Target, an XRE family transcriptional regulator from Pseudomonas: MYISDGVSDRLKEERDRLGLSQTDFGVLGGVSRGTQKAYEQGANSPDLRYLAALERAGVDIQYVLTGVKAFLSKSGIDSAESRILENYRSLSDGDKASVQRLTSALAVSTTN

Starting design, a 94-residue minibinder: SKEGALALMARLLLIALSRLEKLLAEGPPTDASVELFAAMLEVAVRDKKLAGGGGKKFLKFFRRRAEKIYKEFKKRGDNRTDKYWEEFQKEMDQ

Modelled complex:
């Protein structure tokens, strides 16, 4: 039994959570749609470069690899949310403003 | 980090592309869809500048899909996106 058991299923689960197609999720990981599909089907094992790229994009790689969600207990946010916050904080003020505009526009576009 | 910031922007841009495609497939342009398009293009310009010449493959992919969305607005007779598209093209051609 390998540490990688269940990785392909949880990888698909994370893509579904983010609402991304195999093509778009593959773009985040630097792979083709065909390669992404093969990873989700368990036909090929994802490499570390791919996983690192996904982690930078806010995919919960700890969950993908282990099946266990990581939380920052103090704030109640998970490790993927913490990664997003770290990346946001590294932005210039101008870049922060542009990202805020886009996230606000995304939120409004899903109005109930 | 710079790589993390670029990854965040790429994720948001891909989500925005998909959302706009869905919105325009489901109904007419709205103020919300025009604002989403404008905000998306602004972030794409920031992504290009932050990447400092990197990320050409992603930006080419992004430009192709964004252009299809722009053309869909125009096909529907909605001209509100023209100024955002013009400025975006100017920034991307630098």
């Amino acid at each position: 039994m390998y540490i990688s058991d269940g990785v392909s299923d949880r990888l698909k689960e994370e893509r579904d959570r983010l609402g991304l197609s195999q093509t778009d999720f593959g773009v985040l990981g630097g792979v083709s749609r065909g390669t992404q599909k093969a990873y989700e089907q368990g036909a090929n094992s994802p490499d570390l470069r791919y996983l690192a790229a996904l982690e930078r994009a806010g995919v919960d790689i700890q969950y993908v690899l282990t099946g266990v969600k990581a939380f920052l207990s103090k704030s109640g946010i998970d490790s993927a949310e913490s990664r997003i916050l770290e990346n946001y904080r590294s932005l210039s003020d101008g870049d922060k403003a542009s990202v805020q505009r886009l996230t606000s526009a995304l939120a409004v576009s899903t109005t109930n | 980090s710079k790589e993390g910031a670029l990854a965040l922007m790429a994720r948001l841009l891909l989500i925005a592309l998909s959302r706009l495609e869905k919105l325009l497939a489901e109904g007419p342009p709205t103020d919300a869809s025009v604002e989403l398009f404008a905000a998306m293009l602004e972030v794409a310009v920031r992504d290009k500048k932050l990447a400092g010449g990197g990320g050409k493959k992603f930006l080419k992919f992004f430009r192709r899909r964004a252009e299809k969305i722009y053309k869909e607005f125009k096909k529907r007779g909605d001209n509100r996106t023209d100024k955002y598209w013009e400025e975006f093209q100017k920034e991307m051609d630098q």

The site spans the target's N-terminal region (L18 to L28, plus R56 and A57) and its C-terminal stretch from I84 to T110. Binder helix 1 touches both parts. Helix 2 lies along the target from about D95 to L106, and helix 3 meets target T23, D24 and V27.

All structures and binding effects described here come from computational prediction, not laboratory measurement. Each mutant is made from the current lead, which is initially the starting design.

## Mutant 1: M40I

Against the target, the M40I mutant is predicted to perform far worse than the current lead. Binder M40, on helix 2, only grazes target L102, and with isoleucine the binder cannot be placed reliably on the target. So small a contact does not explain the drop, though a β-branched side chain may disturb the binder's own helix packing.

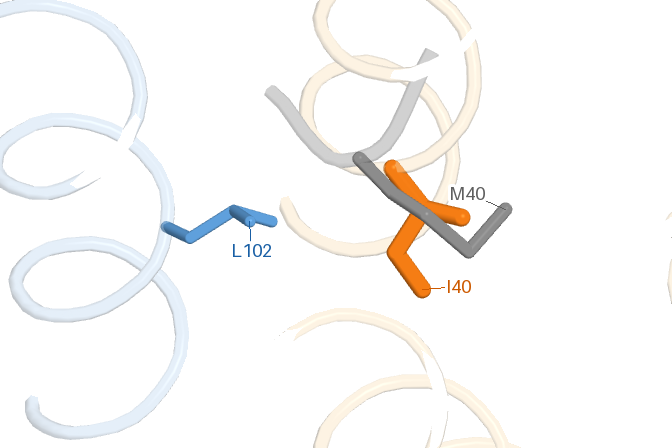
M40I near target L102, with the old side chain in gray, the new one in orange and target residues in blue. These views use one predicted model apiece and draw its polar contacts as dashes; the text counts only contacts that most of the models share.

## Mutant 2: E3R

The E3R mutant's engagement with the target is expected to remain steady. Binder E3, on helix 1, hardly reaches target R56, while arginine puts a like charge close to it. Any repulsion seems to matter little, perhaps because long side chains can move apart. The lead keeps E3.

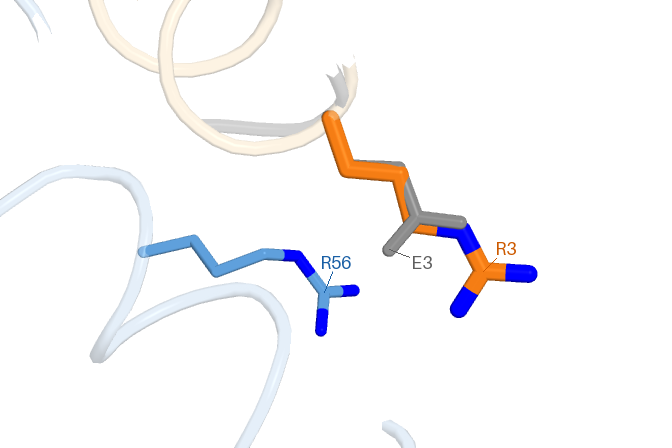
E3R beside target R56.

## Mutant 3: S18Y

Predicted binding worsens with S18Y. Binder S18, on helix 1, hydrogen-bonds to target D24, whereas tyrosine gives up that bond and rests against G19 in a target loop. A bulky ring may fit poorly beside this loop, and serine stays.

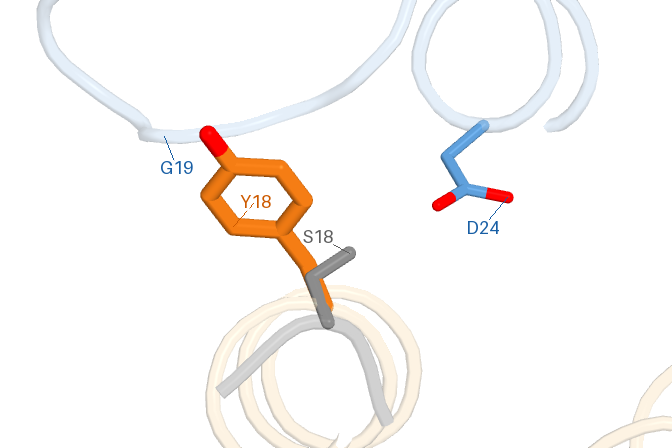
S18Y with target G19 and D24.

## Mutant 4: L8V

Here L8V lowers modelled binding. Binder L8, on helix 1, lies against target N87 and Y88, but the shorter valine reaches only N87. Nearby, binder A5 gains contact with target L91, and target V99 passes from binder L12 to M9. Leucine's reach to the aromatic ring probably matters, as may its greater preference for helices. L8 is retained.

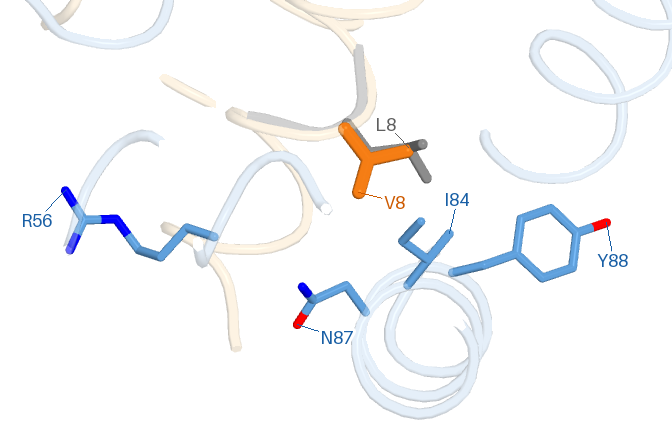
L8V among target R56, I84, N87 and Y88.

## Mutant 5: G4N

G4N weakens predicted affinity for the target. The backbone of binder G4, on helix 1, hydrogen-bonds to target N87, and asparagine keeps that bond while adding packing against the same residue. The contacts do not account for the loss, although a side chain could crowd such a close approach. Glycine stays.

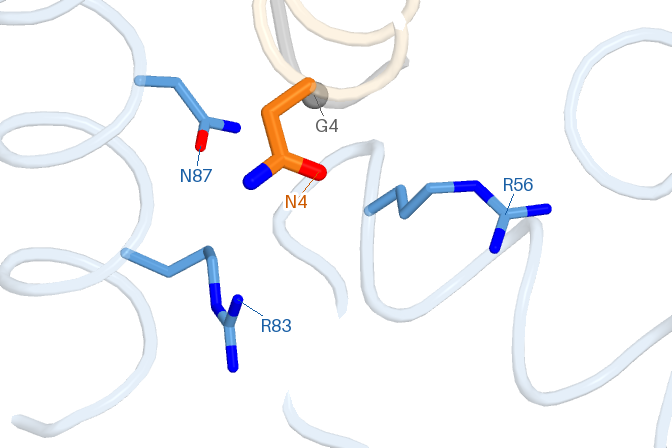
G4N with target R56, R83 and N87.

## Mutant 6: R11L

For this binder, R11L is predicted to help binding. Binder R11, on helix 1, touches target L18 and hydrogen-bonds to the backbone of target A57 and G58. Leucine loses those bonds but sits against both L18 and L28, suggesting that this nonpolar patch suits a hydrophobic side chain better than a charged one.

Elsewhere, binder S1 gains a backbone hydrogen bond to target S90, and binder S18 loses its bond to target D24. R11L is carried forward in the lead.

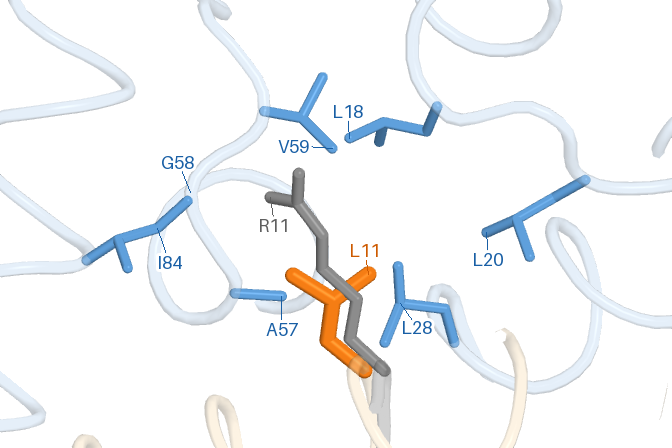
R11L among target L18, L20, L28, A57, G58, V59 and I84.

## Mutant 7: A7E

The A7E mutant is computed to perform worse against the target than the current lead. Alanine and glutamate at this helix 1 position both contact target R56 and A57, and no salt bridge to R56 appears. Binder A5 picks up target L91 and binder S18 regains its bond to target D24, so lost contacts are not the explanation. The spot may simply suit a small side chain, and A7 remains.

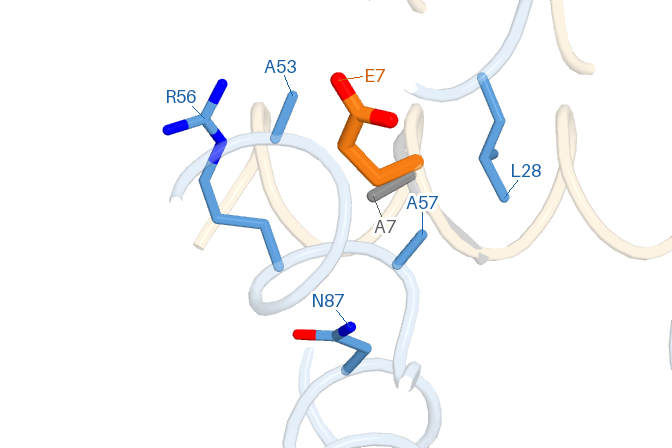
A7E with target L28, A53, R56, A57 and N87.

## Mutant 8: I15A

The I15A mutant's engagement with the target is predicted to fade. Binder I15, on helix 1, leans on target L106, whereas alanine only brushes L20 and L106. The bond from binder S18 to target D24 returns without making up the difference. Alanine is probably too short to make a useful contact here, and the substitution is dropped.

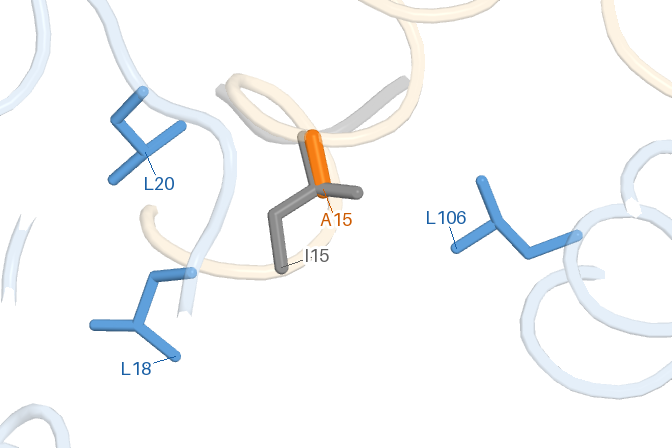
I15A near target L18, L20 and L106.

## Mutant 9: L50I

Modelled binding holds with L50I. Both isomers at this helix 2 position make only glancing contact with target D95, so the interface has little to gain or lose. The lead keeps L50.

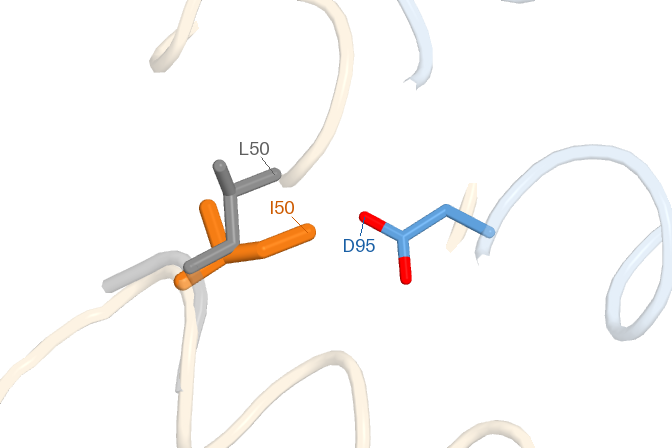
L50I near target D95.

## Mutant 10: S18Y

Here S18Y, now made alongside L11, lowers predicted binding. In this lead, binder S18 only skims target G19 and D24. Tyrosine spreads over target G19, L20 and S21, and binder I15 gains contact with L20.

This time serine has no hydrogen bond to lose, which points to the ring itself as the likely problem in both backgrounds. More contact need not mean a better fit, and S18 stays.

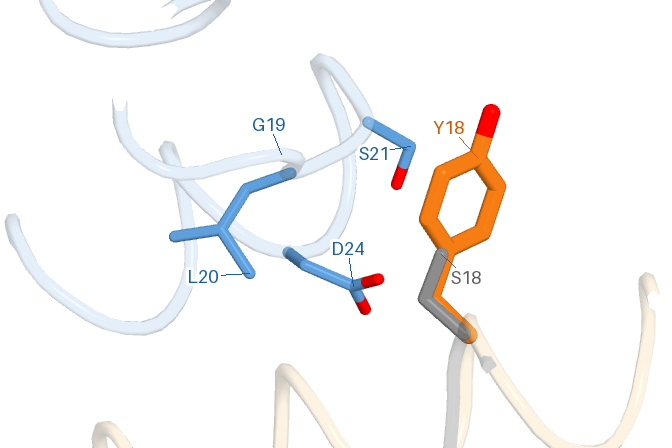
S18Y with target G19, L20, S21 and D24.

## Mutant 11: A7H

A7H is expected to weaken affinity for the target. Binder A7 nestles against target R56 and A57, but histidine finds no stable contact with the target. Together with A7E, this suggests that larger polar side chains are poorly accommodated where the methyl group fits. Alanine is kept.

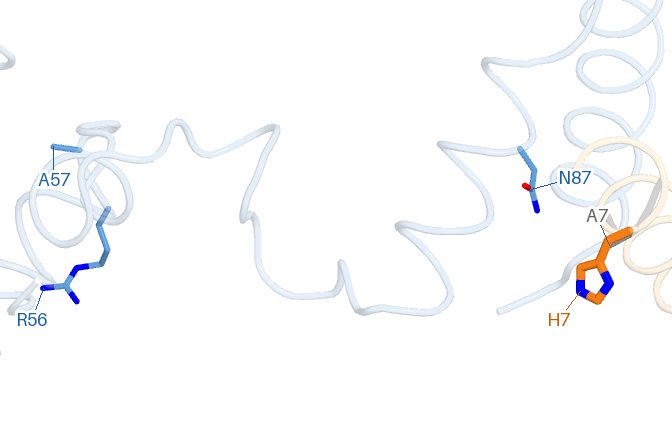
A7H with target R56, A57 and N87.

## Mutant 12: E42T

For this binder, E42T helps computed binding. Binder E42, on helix 2, packs against and hydrogen-bonds to target S98, and forms a salt bridge with target R101. Threonine makes just a hydrogen bond to R101, and binder R46 also loses its contact with target G94 and its bond to S98.

The sparser contacts do not explain the gain. Possibly a short neutral side chain is easier to accommodate when binder E35 already pairs with R101. E42T is carried forward, making the lead R11L+E42T.

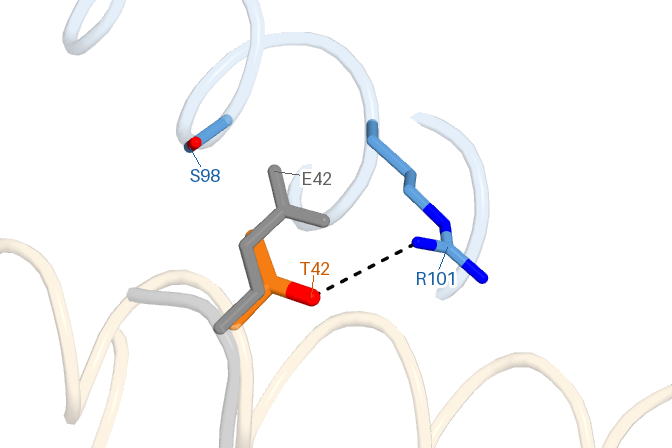
E42T with target S98 and R101.

## Mutant 13: A10T

Against the target, the A10T mutant is predicted to perform on par with the current lead. Binder A10, on helix 1, scarcely meets target L28, and threonine's extra hydroxyl and methyl add no new contact. A10 is retained.

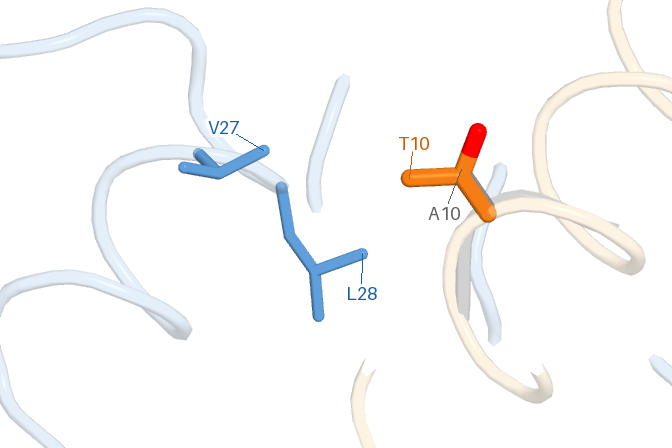
A10T near target V27 and L28.

## Mutant 14: A32P

The A32P mutant's modelled engagement with the target remains steady. Binder A32 only grazes target V108, while proline settles against it. Proline is probably tolerated because it falls near the start of helix 2, but the closer contact brings no clear benefit and is not carried forward.

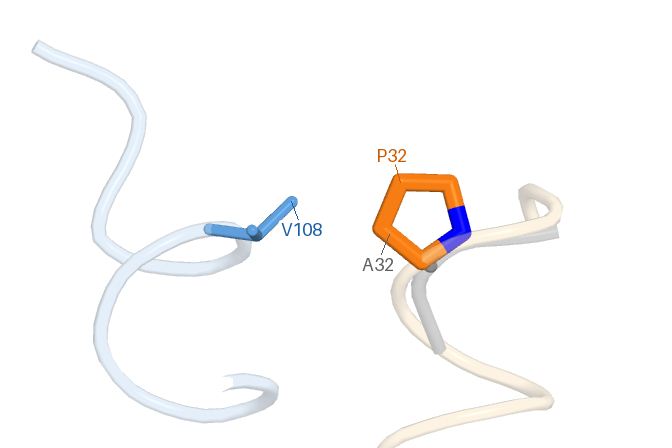
A32P beside target V108.

## Mutant 15: I15Q

Predicted binding improves with I15Q. Binder position 15 trades isoleucine's packing against target L106 for a hydrogen bond from glutamine to the backbone of target L18. Binder L12 also gains contact with target L102.

Given the I15A result, this position seems to need enough length to reach the target, and an amide that satisfies a backbone group may be worth more than the hydrophobic contact. I15Q joins the lead.

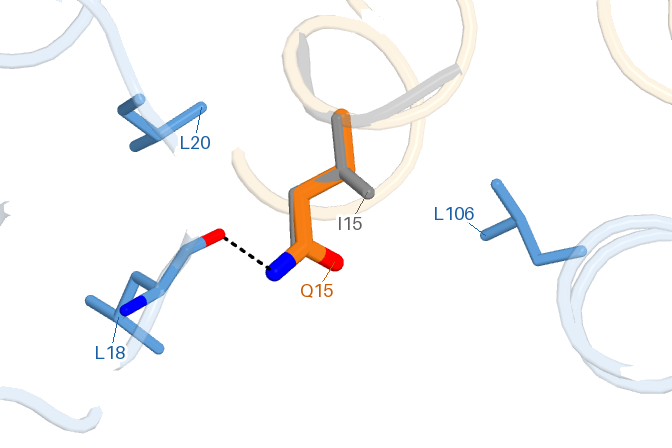
I15Q with target L18, L20 and L106.

## Mutant 16: L13I

Here L13I keeps predicted binding steady. Either side chain at this helix 1 position makes only marginal contact with target L102. Binder Q15 gains packing against target L106 to no evident advantage, so L13 stays.

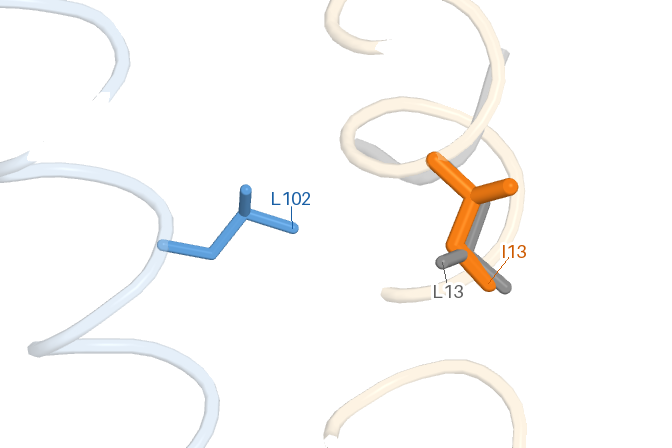
L13I near target L102.

## Final design

The best design overall is R11L+I15Q+E42T. It is predicted to bind far better than the starting design, and its interface is modelled with confidence.

Final sequence: SKEGALALMALLLLQALSRLEKLLAEGPPTDASVELFAAMLTVAVRDKKLAGGGGKKFLKFFRRRAEKIYKEFKKRGDNRTDKYWEEFQKEMDQ

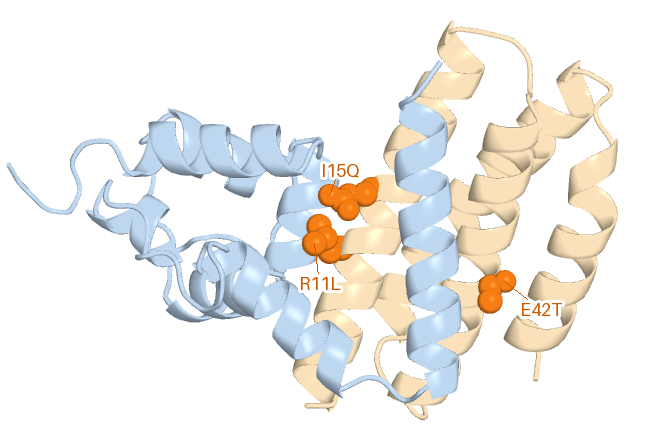
The whole final complex, with the target in pale blue, the binder in pale orange and side chains that differ from the start as orange spheres.

## What this target wants from a binder

The predictions favor a hydrophobic face on binder helix 1, with L8 on target N87 and Y88, L11 on L18 and L28, L12 on V99, L102 and T103, and L14 on D24, V27 and L28. Around that face they prefer small residues: binder G4 at target N87, A7 at R56 and A57, and S18 beside the G19 loop. At binder position 15, a glutamine that reaches the backbone of target L18 does best of the residues tried.

On helix 2, the predictions favor threonine over glutamate at 42 and strongly favor methionine over isoleucine at 40. Other modelled contacts are untested by substitution. Nonpolar binder L36, A39 and V43 cover the target helix from S98 to L106, and binder F58 and F61 cover target V27. Binder R19 hydrogen-bonds to target S109 and the L106 backbone, while binder E35, R46 and R65 form salt bridges with target R101, D95 and D24, respectively.

The predictions disfavor the larger side chains tried at binder positions 4, 7 and 18, the shorter ones tried at 8 and 15, and above all isoleucine at 40. The substitutions tried at 3, 10, 13, 32 and 50, where the original residues hardly meet the target, leave predicted binding about the same.